# Varying a minibinder against a Sourvirus helix-turn-helix protein

The target is a helix-turn-helix DNA binding domain protein from an unclassified Sourvirus, or possibly one domain of it.

Target sequence: MTRQSYVEGQGELLRARRNYMGLDPVDLAELLGFNADSGAQHVKKIERNQKDCPEAVFTRVAELTRAFDVIVDDLIEDWETNGAPEVMPIVRGCDPLYRAAAGRAAVEYGNITPIIVGGDQPQTARKAG

Starting binder sequence: PSEREVYELVARLNVEAHPHGFEFIFKDGKVLIINMETGKIFMQLHAGGMGIELLEEALRETLPVVIEREEAKRRQ

This is the structural model for those sequences.
């Protein structure tokens, strides 16, 4: 394997960006294309500065953060222009970046009820009003 | 999912939704549930980022929620 450029000591910033987007380590690992079996642990080790972060990964997380912001802004603008839904499904198993951004947008816009759908978890964690 | 798959799904769902006064619409990559009388949007979901089976599951889970919310309003 050809050695990549690495960014030292930036695990806390990576963790801050992940937390900003509302992604858990499994979600971020998936978005980065890491191995499904070990990717979440790899993310955690980088965030703890136990492994150096490849520069390409660090850059990619910055790109994901900007994409997250664009999705949120576009949703809110659409709703302001065309009308907002009363209910917004939060689908487990769909693209984690869109899912997280949609949830953020619904909260920021207000008066939109998110519901968790798509299989693995019962709808028991609805927010109290 | 392909656009054809989504249009076919929406058509099947509308058999169940129309009696309650709701209509599923697929437009610009999004599935909406609208009130047929007023045009008000009850639900919006991007179809991208998931397969047709997950999309169908999500929409079928959402429809009863929309129906119950409308029925609750009528009880007031």
């Amino acid at each position: 394997m050809t050695r990549q450029s690495y960014v030292e000591g930036q695990g806390e910033l990576l963790r801050a960006r992940r937390n900003y987007m509302g992604l858990d380590p499994v979600d971020l690992a998936e978005l980065l294309g890491f191995n499904a079996d070990s990717g979440a642990q790899h993310v955690k080790k980088i965030e703890r500065n136990q492994k150096d972060c490849p520069e390409a990964v660090f850059t990619r997380v910055a790109e994901l953060t900007r994409a997250f912001d664009v999705i949120v802004d576009d949703l809110i603008e659409d709703w302001e222009t065309n009308g907002a839904p009363e209910v917004m499904p939060i689908v487990r198993g769909c693209d984690p970046l869109y899912r997280a951004a949609a949830g953020r947008a619904a909260v920021e816009y207000g008066n939109i009820t998110p519901i968790i759908v798509g299989g693995d978890q019962p709808q028991t964690a609805r927010k109290a009003g | 999912p392909s656009e054809r798959e989504v249009y076919e799904l929406v058509a099947r769902l509308n058999v169940e939704a129309h009696p309650h006064g709701f209509e599923f619409i697929f437009k610009d990559g999004k599935v909406l549930i609208i009130n047929m009388e007023t045009g008000k949007i009850f639900m919006q979901l991007h179809a991208g980022g998931m397969g047709i089976e997950l999309l169908e599951e999500a929409l079928r889970e959402t429809l009863p929620v929309v129906i119950e919310r409308e029925e609750a309003k009528r009880r007031q």

All structures and mutation effects here are inferred from computer predictions, not measured.

## Strand 3 and helix 2

Each mutant is compared with the parent sequence, the best design so far, which is initially the starting binder. The first carries Leu45→Val + Arg69→Tyr. Leu45, on binder strand 3, rests against target Pro89 and Val91, while Arg69, on helix 2, touches target Val87 and hydrogen-bonds to Thr113. The change seems to hurt predicted binding badly. No reliable complex emerges, so the contacts cannot show which mutation is responsible.

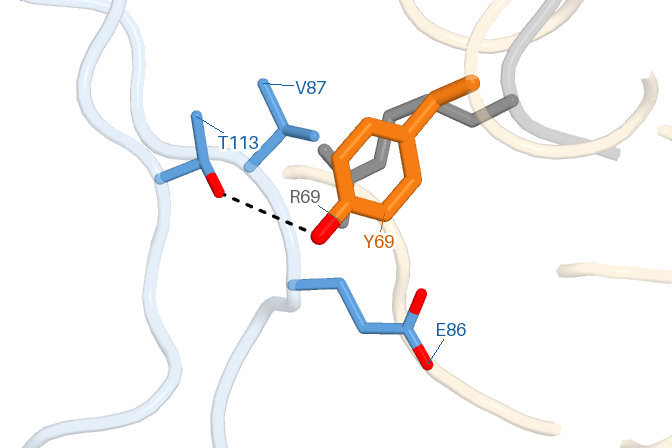
Arg69→Tyr beside target Glu86, Val87 and Thr113, with the old side chain gray, the new one orange and target residues blue. Dashes in these pictures mark polar contacts in a single prediction; the text counts only contacts that most of the models share.

Lys30→His + His46→Pro alters a salt bridge to target Asp78 and a contact with target Tyr98, respectively. If the binder is given this pair, it is predicted to bind worse. His30 finds no lasting partner, although Pro46 still meets Tyr98. The lost charge pair may matter, as may placing proline, which lacks a backbone NH, in a strand.

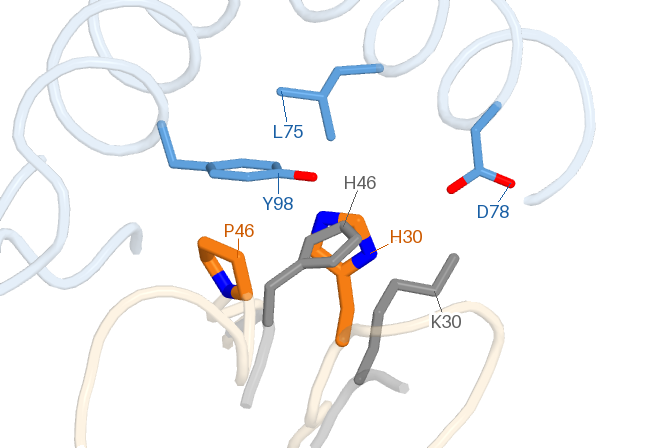
Lys30→His + His46→Pro with target Leu75, Asp78 and Tyr98.

In Met43→Tyr + Gln44→His + Val65→Phe, the original methionine touches target Pro89, the glutamine hydrogen-bonds to Trp79 and touches Pro85, and the valine meets Ile115. This mutant's predicted engagement with the target fades sharply. Its placement is uncertain, leaving no contacts to interpret, but three new rings may crowd the interface.

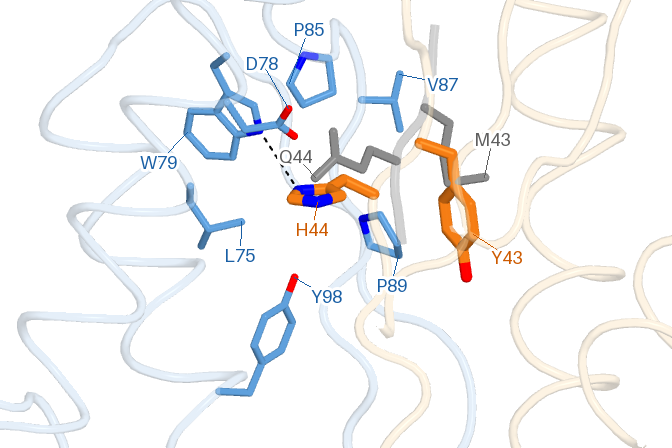
Met43→Tyr + Gln44→His near target Trp79, Pro85, Val87 and Pro89.

## The loop at position 49 and the flanking contacts

Next comes Gly49→Pro + Glu57→Gln. Binder Gly49 shares a backbone hydrogen bond with target Asp95, and Glu57 lies against target Gly118 while bonding to the Gly119 backbone. The change seems to help predicted binding, and this mutant becomes the parent sequence. Pro49 keeps the backbone bond and reaches target Tyr98, Gln57 retains only Gly118, and binder Leu54 gains target Cys94. A stiffer, better-packed loop is plausible, though neither mutation is tested alone.

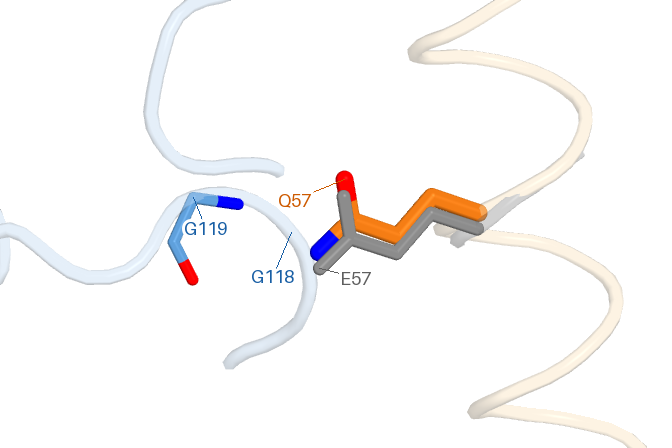
Glu57→Gln beside target Gly118 and Gly119.

His46→Pro + Pro49→Met replaces two residues touching target Tyr98, to which His46 also hydrogen-bonds in this parent. Given these mutations, the binder is expected to hold the target less well. Met49 adds packing against target Asp95, but the Tyr98 hydrogen bond disappears. So do binder Ile41's backbone bond to target Glu86 and binder Thr62's contact with target Pro89, suggesting that the strand shifts.

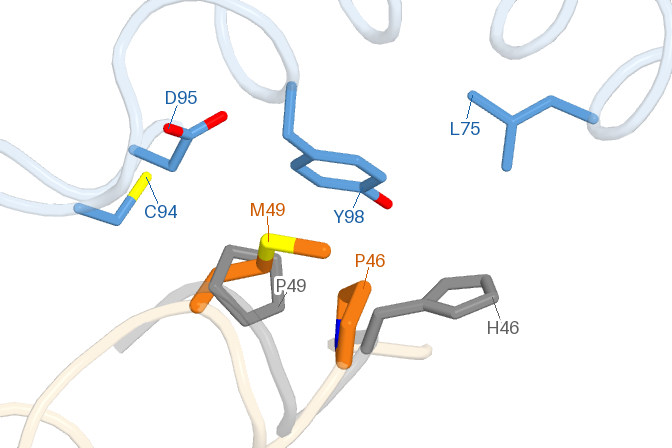
His46→Pro + Pro49→Met near target Cys94, Asp95 and Tyr98.

Lys30→Gly + Arg69→His changes the lysine paired with target Asp78 and the arginine lying on target Val87. Modelled engagement weakens greatly. His69 still touches Val87 and binder Gln44 picks up a hydrogen bond to Asp78, but Gly30 has no stable contact. Losing the salt bridge is one possible cause, and glycine may also loosen strand 2.

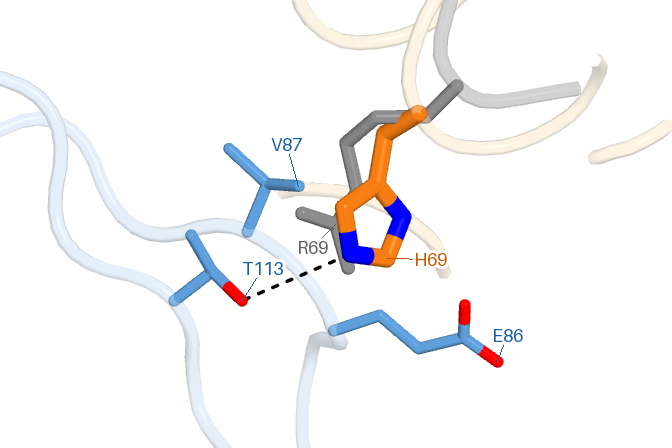
Arg69→His with target Glu86, Val87 and Thr113.

## Along the target strand

Met43→Tyr + Ala58→Tyr replaces side chains that sit on target Pro89 and Val91, respectively. The change seems to do serious harm to modelled binding. The binder has no dependable docked position, perhaps because two tyrosines cannot fit where a flexible chain and a methyl group sit.

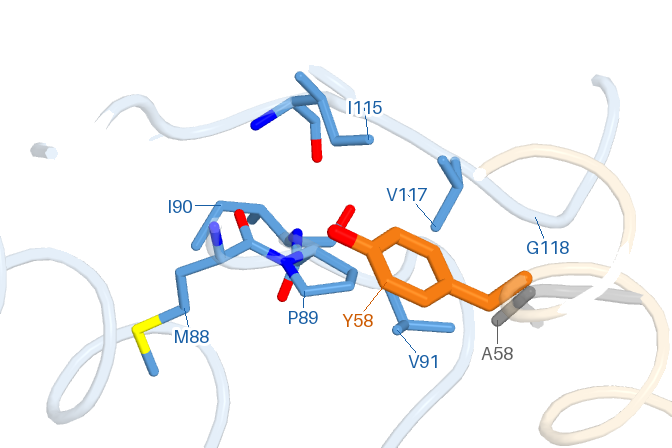
Ala58→Tyr, overlaid on the parent's pose, near target Pro89, Val91 and Val117.

Gln44→Ser + Leu54→Ala shortens the glutamine bonded to target Trp79 and the leucine covering target Val91, Gly93 and Cys94. With this pair, the binder is predicted to bind worse. Ser44 touches only target Pro85, Ala54 reaches only Gly93, and binder Thr62 leaves target Pro89. The smaller side chains probably bury too little surface.

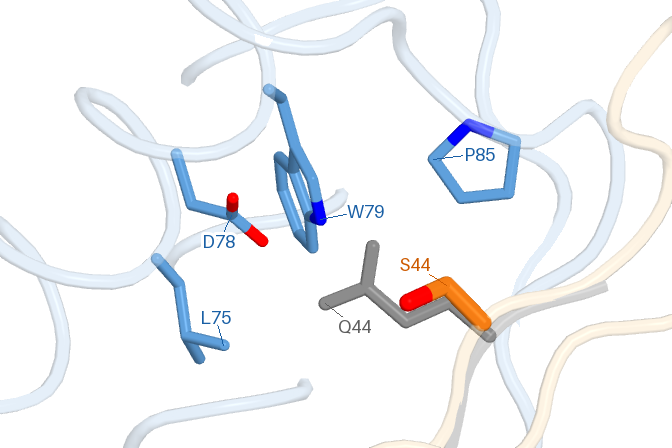
Gln44→Ser beside target Asp78, Trp79 and Pro85.

In Lys40→His + Pro49→Arg, the outgoing lysine forms a salt bridge with target Glu86, and the proline contacts target Asp95 and Tyr98. Predicted engagement remains about steady, and the parent sequence is retained. His40 hydrogen-bonds to Glu86, while Arg49 adds packing and a salt bridge with Asp95. One charge pair may simply make up for the other.

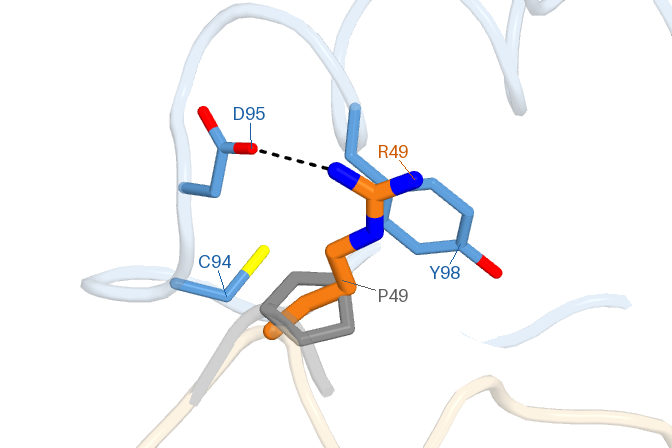
Pro49→Arg with target Cys94, Asp95 and Tyr98.

Phe42→Asn + Gln57→His + Val65→Lys spans strand and helix. Binder Phe42 pairs its backbone with target Glu86 and Val87, while the other two touch target Gly118 and Ile115. The change seems to hurt greatly, with no convincing complex predicted. Asparagine is a poor strand former and lysine an awkward neighbor for isoleucine, so either could contribute.

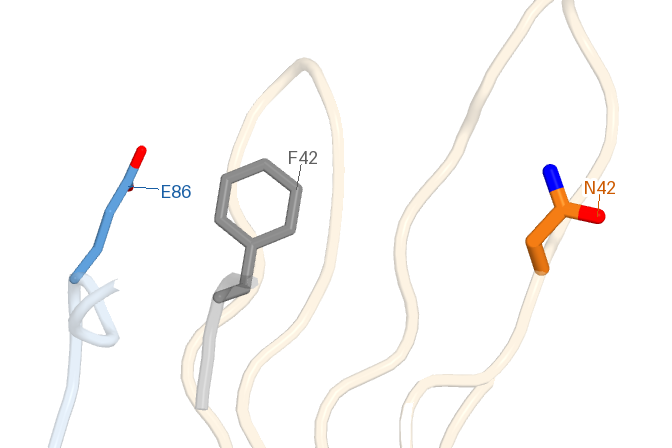
Phe42→Asn, superimposed on the parent's pose, beside target Glu86.

His18→Ser + His46→Pro combines a helix 1 position that has no regular target contact with the histidine bonded to target Tyr98. A binder given both is expected to bind less well. Ser18 stays out of the interface, and Pro46 touches Tyr98 without the hydrogen bond. Binder Ile41 and Thr62 again lose their links to target Glu86 and Pro89. Proline at 46 accompanies a decline with each set of partners, making it the probable cause.

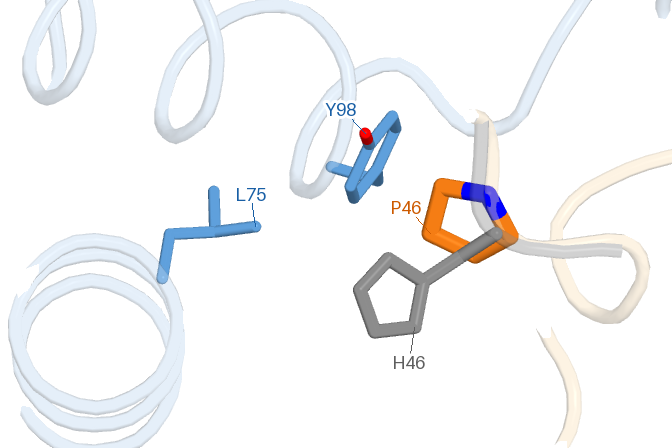
His46→Pro near target Leu75 and Tyr98.

## Strand 3 and its adjoining loops

In Ile41→Tyr + Met50→Val + Leu54→Glu, the original isoleucine touches target Pro85 and bonds to the Glu86 backbone, while the methionine and leucine both cover target Val91 and Cys94. Computed engagement falls steeply. Tyr41 meets target Ala84 and Pro85, but Val50 and Glu54 make no persistent contacts, and binder positions 41 and 49 lose their backbone bonds to the target. Uncovering the nonpolar patch around Val91 may account for much of this.

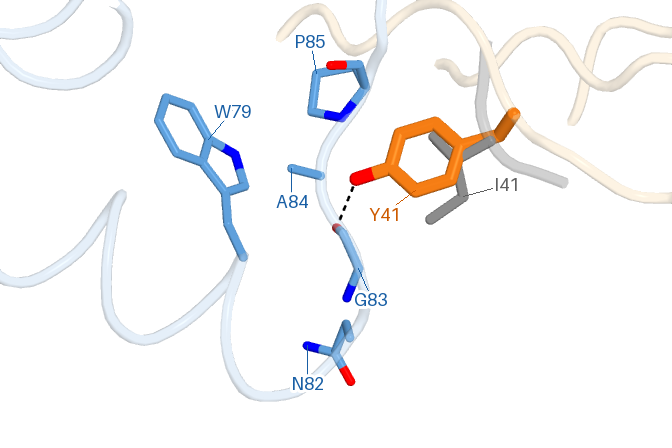
Ile41→Tyr near target Gly83, Ala84 and Pro85.

Phe22→Val + Gln44→Met alters a strand 1 residue with no consistent target contact and the glutamine that meets target Trp79 and Pro85. The change seems to help modelled binding, and both mutations enter the parent sequence. Met44 nestles among target Trp79, Pro85 and Met88, although binder Thr62 loses target Pro89. This nonpolar cluster may suit methionine better than an amide, but Val22, still without a target partner, could act through the fold.

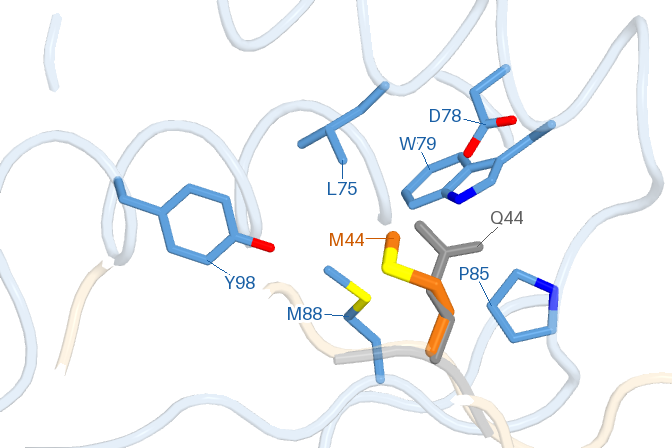
Gln44→Met among target Trp79, Pro85 and Met88.

Phe42→Leu + Pro49→Tyr + Lys73→Glu replaces the phenylalanine lying on target Glu86, the proline beside target Asp95 and Tyr98, and a lysine salt-bridged to Glu86. Given all three, the binder is predicted to bind better, so this becomes the parent sequence. Tyr49 keeps the Asp95 backbone bond and lies against both Asp95 and Tyr98. Binder Ile41 gains target Ala84, and binder Thr62 regains Pro89. Leu42 keeps only its backbone bond to target Val87, and Glu73 puts a like charge near Glu86, costs that the added packing may outweigh.

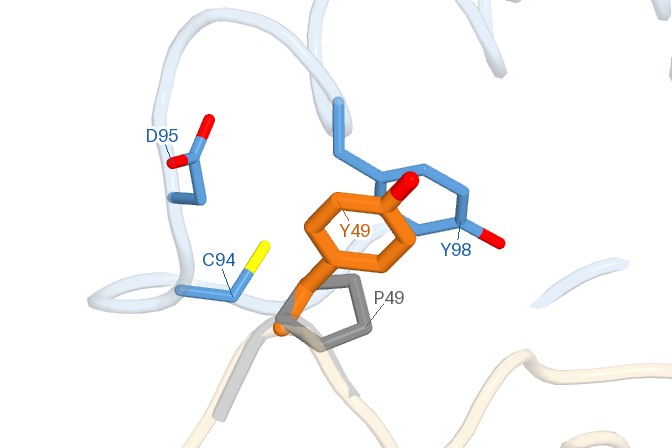
Pro49→Tyr with target Cys94, Asp95 and Tyr98.

Met43→Tyr + His46→Ile changes residues facing target Pro89 and Tyr98, respectively. Predicted engagement fades dramatically. Ile46 preserves the Tyr98 contacts and Tyr43 touches both target Val87 and Pro89, but binder Leu45 and Thr62 lose target Val91 and Pro89. Tyrosine at 43 may wedge the surfaces apart, which would fit every mutant carrying it.

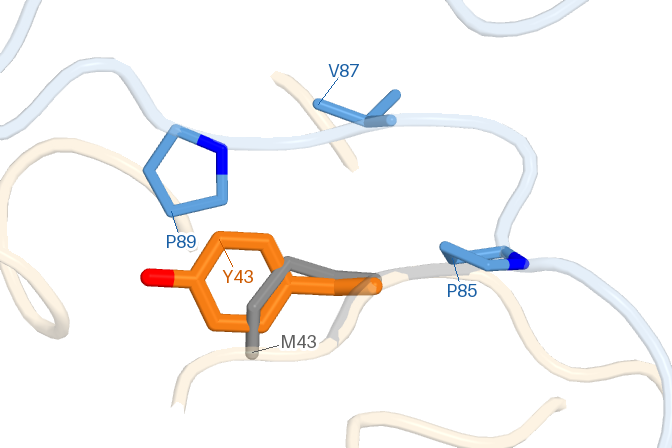
Met43→Tyr beside target Pro85, Val87 and Pro89.

Leu42→Asn + Tyr49→Lys replaces residues whose backbones bond to target Val87 and Asp95, with the tyrosine also touching target Tyr98. The change seems to hurt predicted binding severely. No trustworthy arrangement is available to explain why. Since positively charged arginine appears tolerated at 49, suspicion falls more on asparagine in the strand.

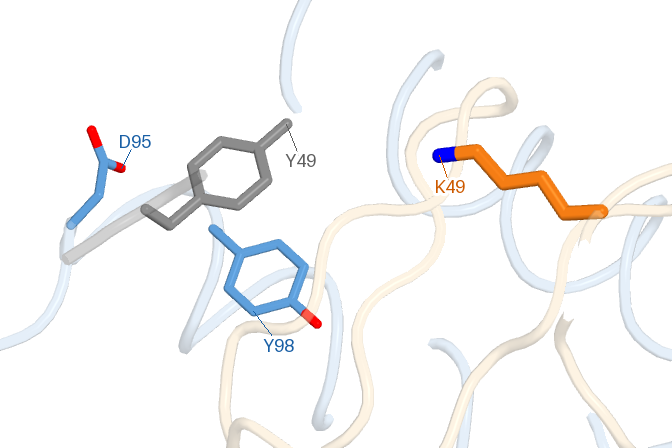
Tyr49→Lys, overlaid on the parent's pose, with target Asp95 and Tyr98.

## Around target Val91

Lys40→Tyr + Met50→Glu exchanges the lysine paired with target Glu86 and the methionine covering target Val91 and Cys94. With these mutations, the binder is expected to bind far worse. Neither new residue holds a contact. Binder Tyr49 moves from target Asp95 toward Val91 and Cys94, and binder Leu45 loses Val91. Glutamate probably suits this nonpolar patch poorly, and the missing salt bridge may add to the cost.

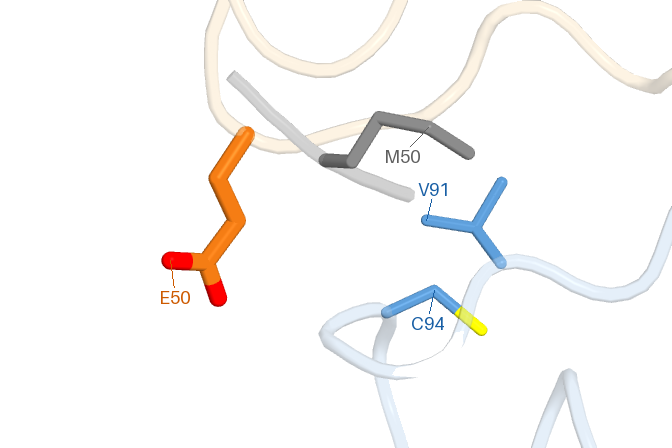
Met50→Glu beside target Val91 and Cys94.

Tyr49→Gly + Ala58→Val removes the ring lying on target Asp95 and Tyr98 and enlarges the alanine facing target Val91. Modelled engagement diminishes. Gly49 only grazes target Cys94. Val58 adds target Val117, but binder Leu45, Leu54 and Thr62 each lose packing. A looser loop, a helix nudged outward, or both could be responsible.

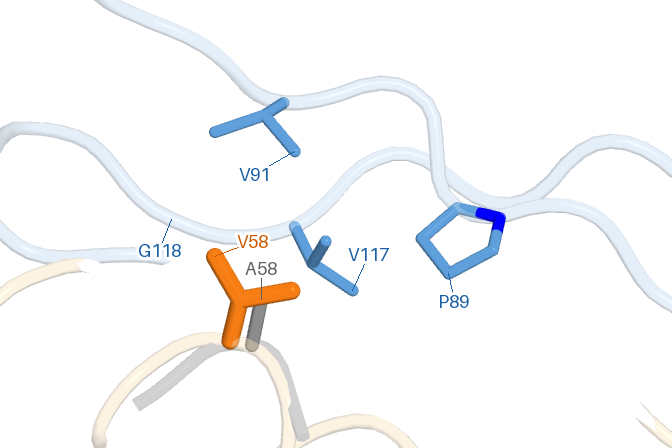
Ala58→Val among target Pro89, Val91, Val117 and Gly118.

Leu45→Trp + Arg69→Tyr replaces the leucine on target Pro89 and Val91 and the arginine on target Val87. The change seems to damage expected binding heavily. Trp45 keeps the leucine's partners, Tyr69 merely brushes target Glu86, and binder Leu54 loses target Cys94. Both mutants with Tyr69 fare very poorly, but both also change position 45, so the effects cannot be separated.

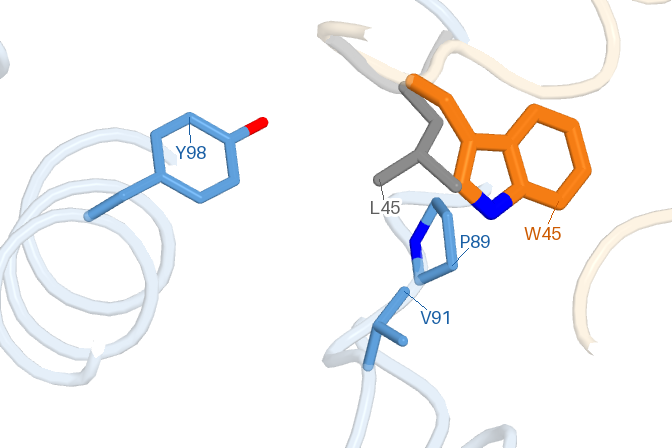
Leu45→Trp near target Pro89, Val91 and Tyr98.

## The whole interface

The best design carries Phe22→Val + Phe42→Leu + Gln44→Met + Gly49→Tyr + Glu57→Gln + Lys73→Glu relative to the starting binder. It is predicted to bind far better than the start, with a confidently modelled interface.

Final binder sequence: PSEREVYELVARLNVEAHPHGVEFIFKDGKVLIINMETGKILMMLHAGYMGIELLEQALRETLPVVIEREEAERRQ

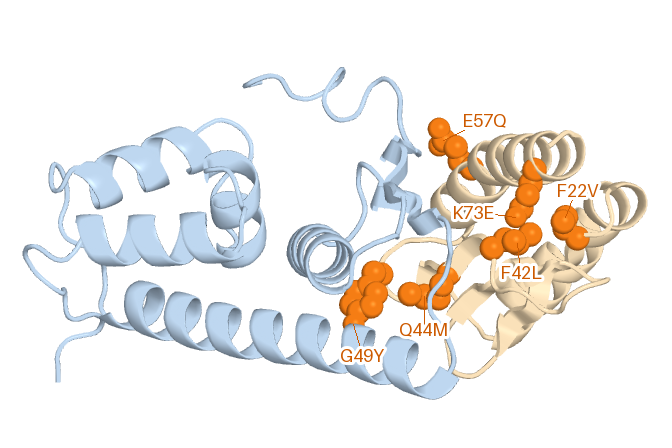
The final complex, with the target pale blue, the binder pale orange and side chains that differ from the start as orange spheres.

The predictions favor a binder whose backbone at positions 41, 42 and 49 hydrogen-bonds to target Glu86, Val87 and Asp95, with nonpolar side chains covering the surface between. Binder Met43 and Leu45 sit on target Pro89, while binder Leu45, Met50, Leu54 and a small Ala58 surround target Val91. The best-ranked combination has methionine at 44 against target Trp79 and Met88, and tyrosine at 49 against target Asp95 and Tyr98. It also keeps lysines at 30 and 40, opposite target Asp78 and Glu86.

The predictions disfavor proline at binder position 46, asparagine at 42, tyrosine at 43, larger residues at 58, acidic or shortened side chains at 50 and 54, and the tested replacements of Lys30, Leu45, Val65 and Arg69. Because every mutant combines mutations, these preferences are inferences, firmest where they recur with different partners, as in avoiding Pro46 and Tyr43.